The target is a FeoA family protein from Methanolacinia: MFLTELSQSERGRITMIPGWGRARQDLALRGLSEGCTVKMISAGCGPVVVEVKGITLAIGRRMAGRIRVLRIDS

The starting binder is a nanobody (VHH) of 125 residues: QVQLVESGGGLVQAGGSLRLACIASGRPISDYYVAWFRQAPGKEREFVAAIEEDGDSTYYGESVKGRFTISRDNAKNTVYLQMNRLKPEDTAVYFCAAVDPDLAVLNLPGLYPFWGQGTQVTVSS

Folding the sequences together gives this model.
């Protein structure tokens, strides 16, 4: 499923993130990489806001619609 | 490559207002998500506000929410930051930055490849 399909407070494991090169490296340093767990904070009209490894990330909606996740139970 | 130049900074009294402009050249600003960041002396660069390329989706840092408004005028190739009810703690160099919408994490400065040189905003008590 895509990251945008998580409901508020649901958690997902990232299975695929778009991007390459240095952009992927910068994302991984902030905990946004395949295998990492995200928690959905905001499912509103603006950017998709998640918590990853204790930090809050505001992911643009186009990018969020291309991130693949598996929903996980807490 | 898009080139960005900030303008509109200056000295203002607490409670006052300023409007910053981020003027793009080389490429249309409509191709990018645009954000404002700020950096006070001795502090890390702080996210202020971001706007998606269509202008309808905005996101604000908690310290400025309700006081600042980001907007875009693609016909003028410009993104604005309206700053109201300014406080001394808003004193900083303000930078605009741009990123491809397909790769945007709006509050991560390290993902932005394109930056302006900054404009100083000073809020006196």
């Amino acid at each position: 499923m895509f990251l945008t399909e998580l409901s508020q407070s649901e958690r997902g494991r990232i299975t695929m993130i778009p991007g390459w090169g240095r952009a992927r490296q910068d994302l991984a340093l902030r905990g946004l990489s395949e295998g990492c767990t995200v928690k959905m904070i905001s499912a509103g009209c603006g950017p998709v806001v998640v918590e990853v490894k204790g930090i809050t990330l505001a992911i643009g909606r186009r990018m969020a619609g291309r991130i693949r996740v598996l929903r996980i139970d807490s | 490559q898009v080139q960005l130049v900030e303008s509109g900074g200056g000295l203002v009294q607490a409670g006052g207002s300023l409007r910053l402009a981020c003027i793009a050249s080389g490429r249309p600003i409509s191709d990018y998500y645009v954000a404002w960041f700020r950096q006070a002396p001795g502090k890390e660069r702080e996210f202020v506000a971001a706007i998606e390329e269509d202008g309808d989706s905005t996101y604000y840092g908690e310290s400025v929410k309700g006081r600042f408004t980001i907007s875009r005028d693609n016909a003028k190739n410009t993104v604005y930051l309206q700053m109201n009810r300014l406080k001394p703690e808003d004193t900083a160099v303000y930078f605009c930055a741009a990123v491809d919408p397909d790769l945007a994490v709006l509050n991560l400065p390290g993902l932005y490849p394109f930056w302006g040189q900054g404009t100083q905003v000073t809020v006196s008590s």

Residues are numbered sequentially along each chain, with no antibody numbering scheme. All structures and binding effects here are model predictions, and none should be read as an experimental finding.

The site centres on a target strand, Thr56 to Ile59, with neighbouring loops and helices. The binder's CDR3 runs along it: Ala104, Leu106 and Asn107 hydrogen bond to the target backbone, while Val105, Leu108 and Leu111 pack against the strand and helices. Binder Glu53 and Asp102 pair with target Arg62, and binder Tyr33 and Tyr59 add packing from CDR1 and CDR2. Each mutant is compared with the baseline, the best design up to that point.

Once L106I is in the sequence, predicted affinity is lower. Binder Leu106 packs against target Pro47 and shares a backbone hydrogen bond with target Ala58. With isoleucine the model cannot place the binder reliably, so there are no new contacts to explain the loss. The starting design remains the baseline.

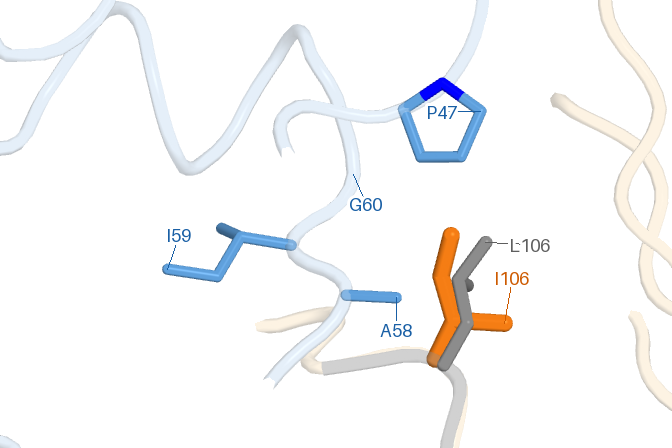
L106I beside target Pro47, Ala58, Ile59 and Gly60, with the old side chain in gray, the new one in orange and target residues in blue. Only one of the repeated predictions is pictured each time, with dashes for its possible hydrogen bonds; only those that persist from model to model count as bonds in the text.

In this model, L108I appears to leave the binder worse at binding the target. Leucine and isoleucine both lie against target Arg30 and Leu57, so the contacts do not explain the difference. Moving the branch closer to the backbone may simply give a poorer fit, and Leu108 stays.

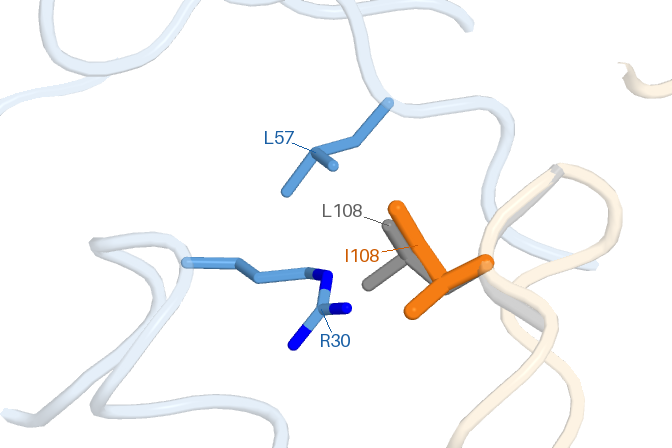
L108I with target Arg30 and Leu57.

Once L111Q is introduced, the nanobody is predicted to become a tighter binder. Binder Leu111 packs against Ala23 and Leu27 on a target helix. Glutamine keeps that packing and adds hydrogen bonds to target Asp26 and the backbone of Ala23, although binder Val105 loses touch with target Leu57. This partly polar surface seems to suit a side chain with a nonpolar stem and an amide tip. The mutant becomes the baseline.

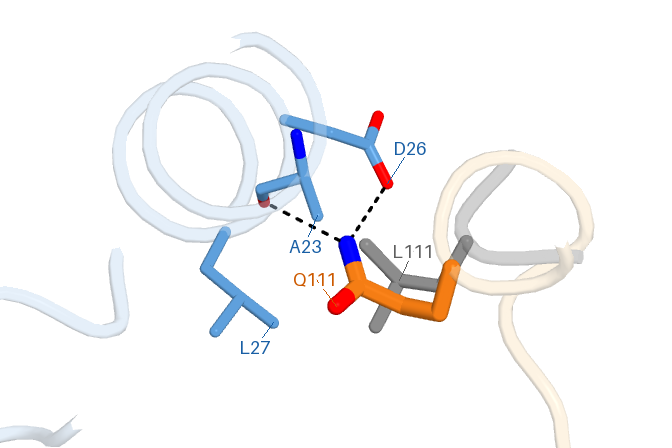
L111Q with target Ala23, Asp26 and Leu27.

The V105P mutant should bind the target far less tightly than the baseline. Binder Val105 rests on target Leu27 and Met63, and with proline no dependable complex emerges. Proline removes a backbone NH and restricts the chain between residues that hydrogen bond to the target backbone, which probably distorts this stretch of CDR3.

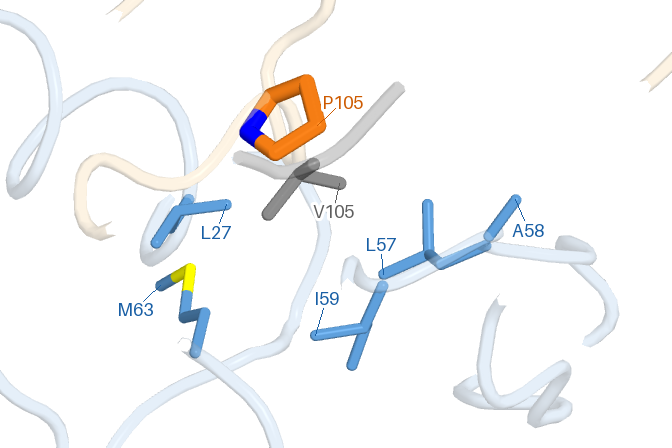
V105P, laid onto the earlier design's pose, with target Leu27, Leu57, Ala58, Ile59 and Met63.

Together, P101V and N107I appear to impair modelled binding severely. In the baseline, binder Pro101 packs against target Arg62, while binder Asn107 lies on target Leu57 and hydrogen bonds to the backbone of Thr56 and Ala58. The mutant has no trustworthy pose. It gives up both a rigid ring and a polar side chain, and this result alone cannot separate their effects.

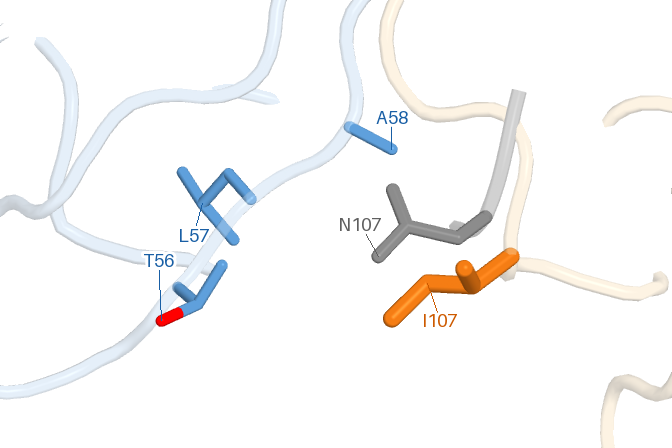
The N107I substitution of the double mutant, with target Thr56, Leu57 and Ala58.

For N107I alone, predicted binding is far weaker than that of the baseline, again without a reliable pose. This substitution is therefore enough to account for the preceding loss, leaving the effect of P101V unknown. Isoleucine could plausibly pack on target Leu57, but its side chain offers no hydrogen bonds to the strand.

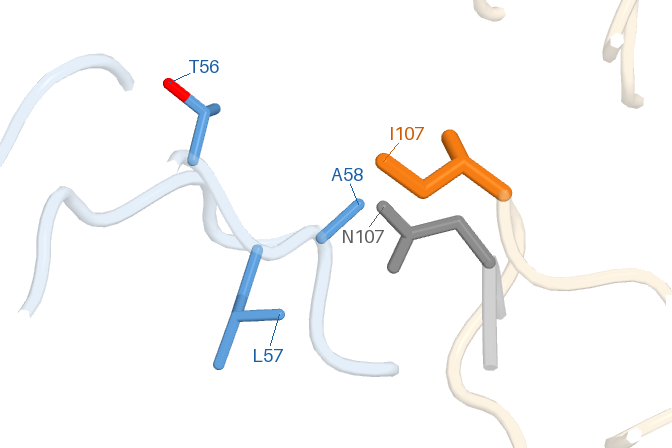
N107I with target Thr56, Leu57 and Ala58.

With N107K in the sequence, affinity is expected to be much lower. The binding mode is also uncertain. Lysine is polar, but its long side chain ends in a group that only donates hydrogen bonds, probably a poor replacement for the short amide that engages the backbone of target Thr56 and Ala58.

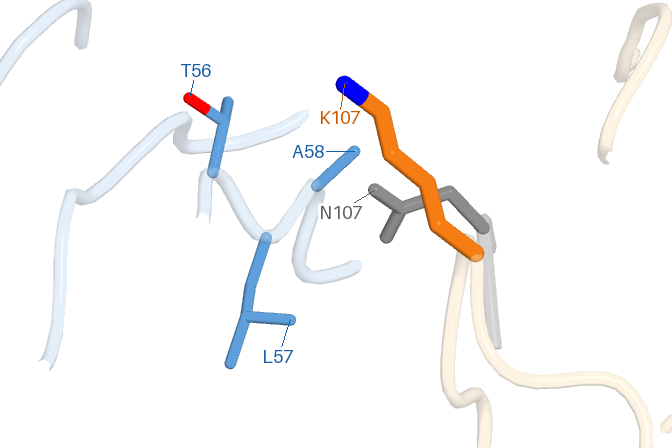
N107K, laid onto the earlier design's pose, with target Thr56, Leu57 and Ala58.

In the model, Y33R leaves the binder much worse at binding the target. Binder Tyr33, in CDR1, lies against target Gly60, just before Arg61 and Arg62. The mutant cannot be placed with confidence, but a long, positively charged side chain next to those arginines would likely bring repulsion and crowding.

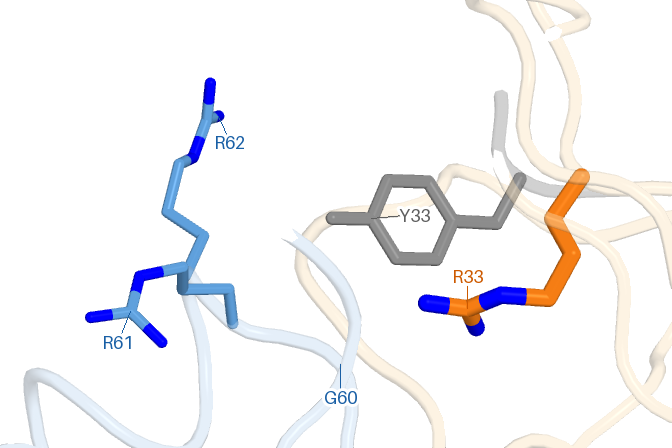
Y33R with target Gly60, Arg61 and Arg62.

Once N107E is introduced, the nanobody becomes a far weaker binder in the prediction, with no settled pose. Glutamate is longer than asparagine and cannot donate a hydrogen bond to the target's backbone carbonyls. With nonpolar, positive and negative replacements all faring badly, the likely requirement is asparagine's short reach and its ability both to donate and to accept. Asn107 is retained.

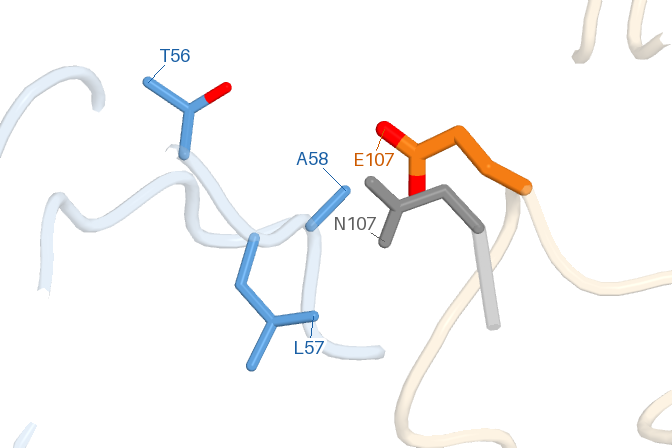
N107E with target Thr56, Leu57 and Ala58.

The V105S mutant is expected to bind much less tightly than the baseline. It too lacks a credible pose. Serine keeps the backbone NH that proline removes, so backbone chemistry is probably only part of the requirement. Target Leu27 and Met63 seem to need valine's nonpolar bulk, which a small hydroxyl side chain cannot supply.

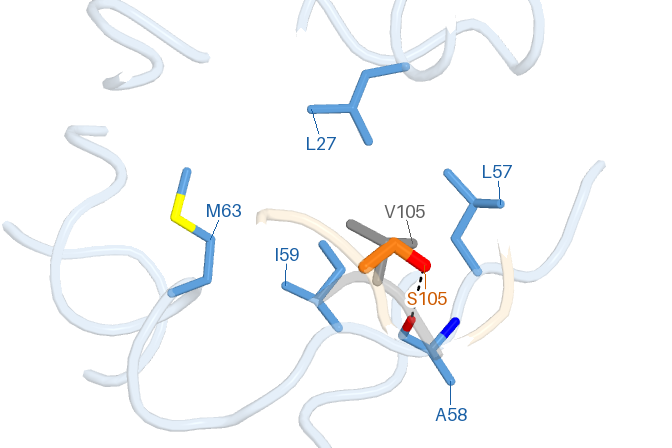
V105S with target Leu27, Leu57, Ala58, Ile59 and Met63.

G110P appears to impair predicted binding. Binder Gly110 only grazes target Ala23 and Asp26. Proline packs against Asp26, and binder Val105 regains target Leu57, but binder Gln111 loses its packing on Ala23. The added contact does not pay off, perhaps because glycine's small size and flexibility help its neighbour settle on the helix. Gly110 stays.

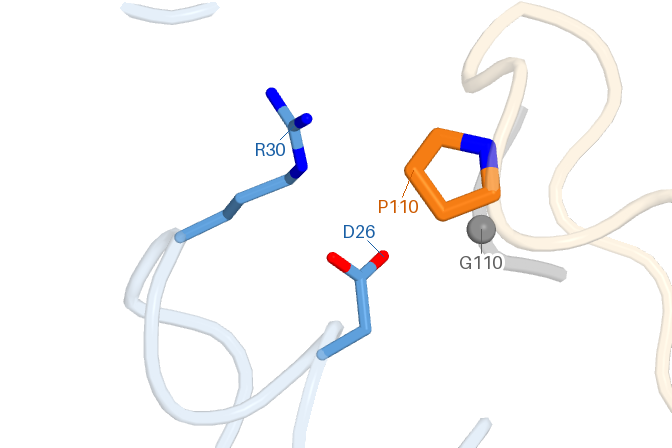
G110P with target Asp26 and Arg30.

For the mutant combining V105I and Q111V, computed binding is weaker than that of the baseline. Binder Ile105 keeps target Leu27 and Met63 and also reaches Leu57 and Ile59. Binder Val111 keeps only target Leu27, giving up the packing on Ala23 and the hydrogen bonds to Ala23 and Asp26. Those losses may outweigh the extra packing, but neither substitution is tested alone, and neither is kept.

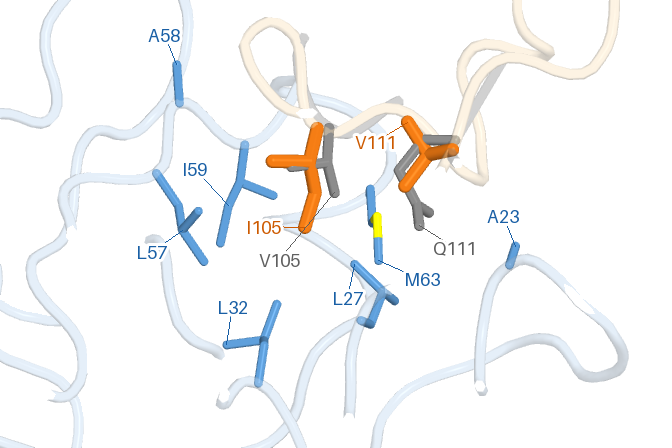
V105I and Q111V with target Ala23, Leu27, Leu32, Leu57, Ile59 and Met63.

Once L106I is in the sequence, this time alongside Gln111, predicted affinity is higher. Binder Ile106 keeps the packing on target Pro47 and the backbone hydrogen bond to Ala58, and adds packing against Ala58, Ile59 and Gly60. The same substitution loses ground in the starting design, and the contacts do not explain the reversal, so this is weak evidence for a general preference for isoleucine. The mutant becomes the baseline.

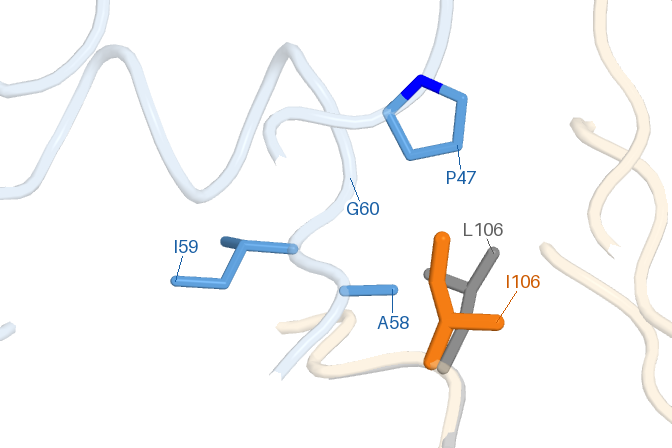
L106I with target Pro47, Ala58, Ile59 and Gly60.

In this model, Y33D together with I106L appears to leave the binder far better at binding the target. The restored Leu106 keeps its backbone hydrogen bond and its packing on target Pro47, Ala58 and Gly60, losing only Ile59. Binder Asp33 scarcely reaches Gly60, where tyrosine had packed. Instead, binder Glu52 in CDR2 now lies against target Gly60 and Arg61 and hydrogen bonds to the Arg61 backbone.

This mutant differs from the earlier L111Q baseline only by Y33D, which points to that substitution as the source of the gain. Removing the ring probably makes room for Glu52, and a negative charge should suit the nearby arginines, consistent with the poor showing of Y33R. Both substitutions go into the new baseline.

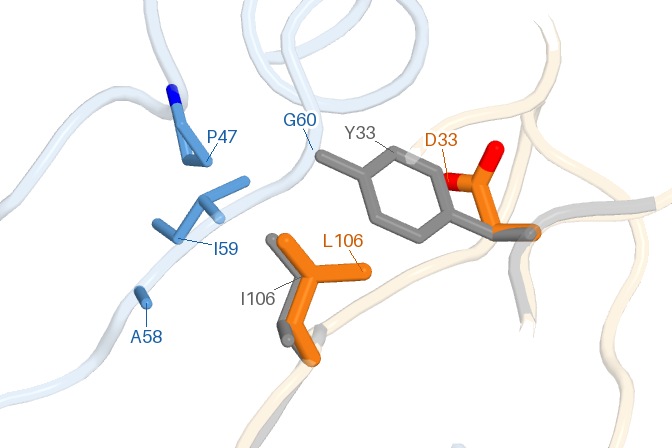
I106L and Y33D with target Pro47, Ala58, Ile59 and Gly60.

Once E52Y and G110V are introduced, the nanobody is predicted to become a much weaker binder. Binder Tyr52 packs against target Gly46, Pro47 and Arg61, but lacks the salt bridge and backbone hydrogen bond that glutamate makes with Arg61. Binder Val110 presses on target Arg22 and Asp26, and binder Gln111 loses its hydrogen bond to Asp26. Packing on target Ala58 also passes from binder Leu106 to Asn107. Both sites trade polar interactions for packing, and either could be responsible. Neither substitution is kept.

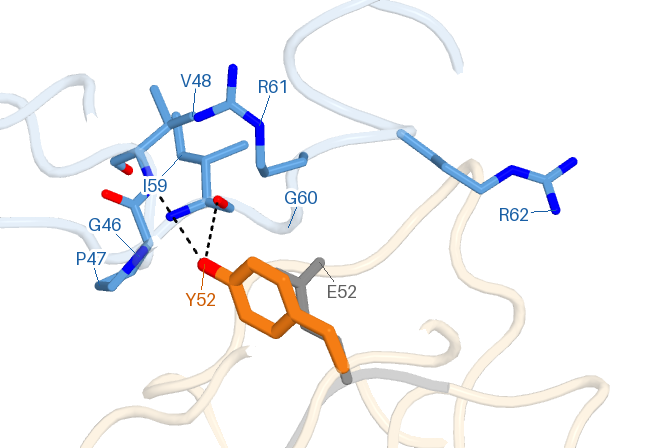
E52Y with target Gly46, Pro47, Gly60, Arg61 and Arg62.

The D102Y mutant should bind the target far less tightly than the baseline. Binder Asp102 forms a salt bridge with target Arg62 and packs against Arg66. Tyrosine lies on Arg62 and gains a backbone hydrogen bond with target Met63, but loses the salt bridge and the Arg66 contact. Negative charge seems to matter more here than aromatic surface, so Asp102 stays.

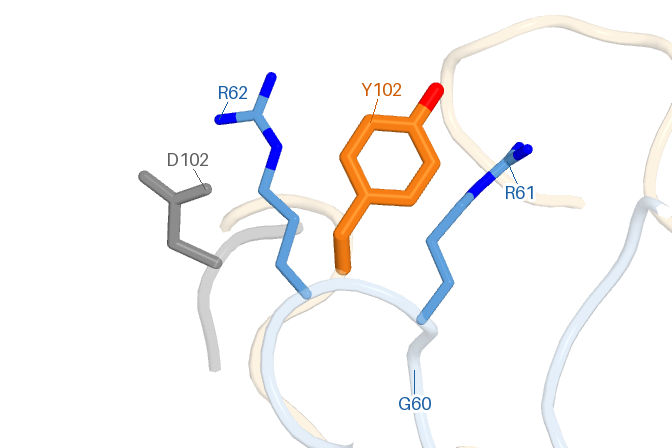
D102Y with target Gly60, Arg61 and Arg62, the old binder laid onto the new pose.

P101R combined with L108F appears to impair binding greatly in the model. No convincing pose is found. Binder Pro101 packs on target Arg62 and has a backbone hydrogen bond with Met63, so arginine would bring like charges together. Phenylalanine may be too large for the place binder Leu108 fills against target Arg30 and Leu57. The two effects cannot be separated, and the baseline stands.

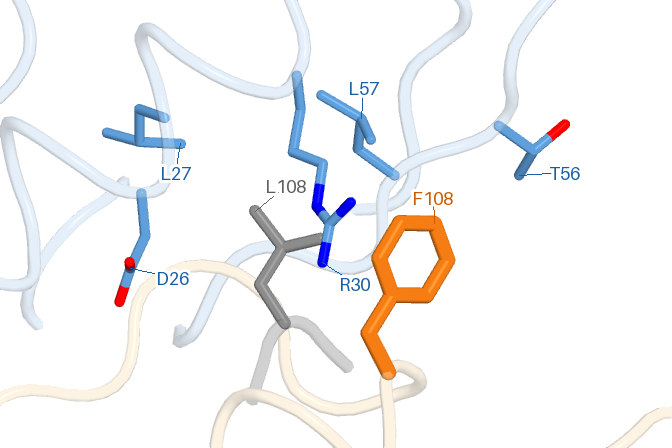
L108F with target Asp26, Leu27, Arg30, Thr56 and Leu57.

For E53Y with L103D, predicted binding is weaker than that of the baseline. Binder Tyr53 packs against target Arg62 in place of glutamate's salt bridge. Binder Asp103 gives up leucine's contact with target Pro18 and only brushes Met63, on which binder Val105 now packs. Either the lost charge pair or the lost nonpolar contact could explain the decline, and the pair is dropped.

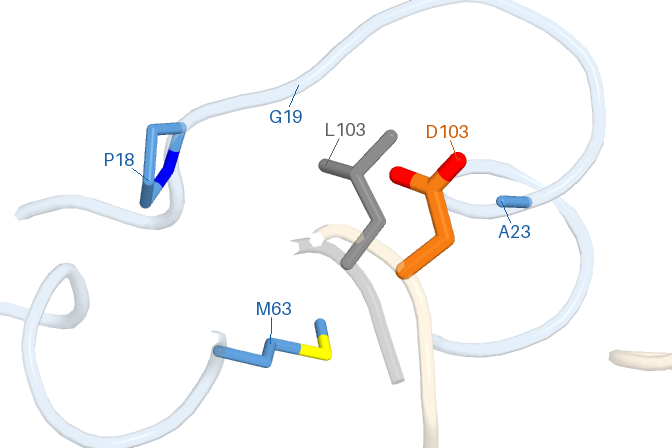
L103D with target Pro18, Gly19, Ala23 and Met63.

With E52D and Y59A in the sequence, expected affinity is lower. Binder Asp52 keeps the charge but makes no stable contact with the target, suggesting that glutamate's length is needed to reach Arg61. Binder Ala59 touches target Pro47 but loses tyrosine's packing on Val49 and Ala58. The salt bridge from binder Asp54 to target Arg61 also disappears, as does the backbone hydrogen bond from binder Pro101 to target Met63. The loss cannot be assigned to either substitution alone, and neither is kept.

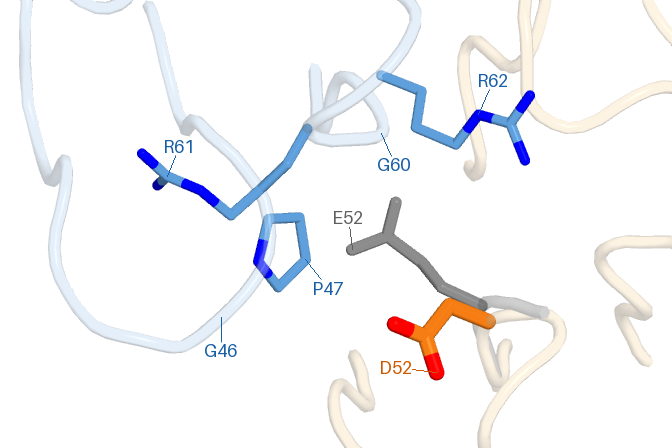
E52D with target Gly46, Pro47, Gly60, Arg61 and Arg62.

The best design overall carries Y33D and L111Q. It has a confidently modelled interface and is predicted to bind far better than the starting nanobody.

Its sequence is: QVQLVESGGGLVQAGGSLRLACIASGRPISDYDVAWFRQAPGKEREFVAAIEEDGDSTYYGESVKGRFTISRDNAKNTVYLQMNRLKPEDTAVYFCAAVDPDLAVLNLPGQYPFWGQGTQVTVSS

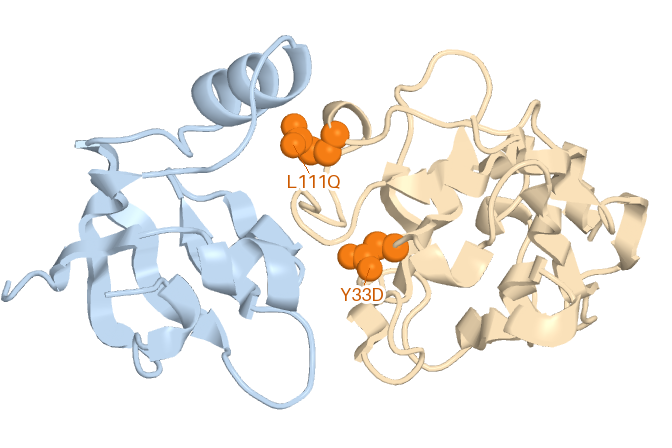
The whole final complex, with the target in pale blue, the binder in pale orange and the side chains that differ from the start as orange spheres.

Against this target, the predictions favor a CDR3 that follows the strand through backbone hydrogen bonds at binder Ala104 and Leu106, with asparagine at 107. Around these they favor aliphatic side chains: valine at 105 against target Leu27 and Ile59, leucine at 108 against Arg30 and Leu57, and leucine at 106 against Pro47, where the evidence on isoleucine is mixed. At the helix, they favor glycine at 110 and glutamine at 111, which both packs and hydrogen bonds.

Facing target Arg61 and Arg62, the predictions favor an acidic surface made of binder Glu52, Glu53, Asp54 and Asp102, with a small aspartate at 33 that appears to leave room for Glu52. Binder Tyr59, Pro101 and Leu103 supply packing worth keeping, though none is tested alone. The changes to avoid, on these predictions, are replacing Asn107, putting proline or serine at 105, bringing positive charge toward the arginines, and trading salt bridges or hydrogen bonds for extra packing.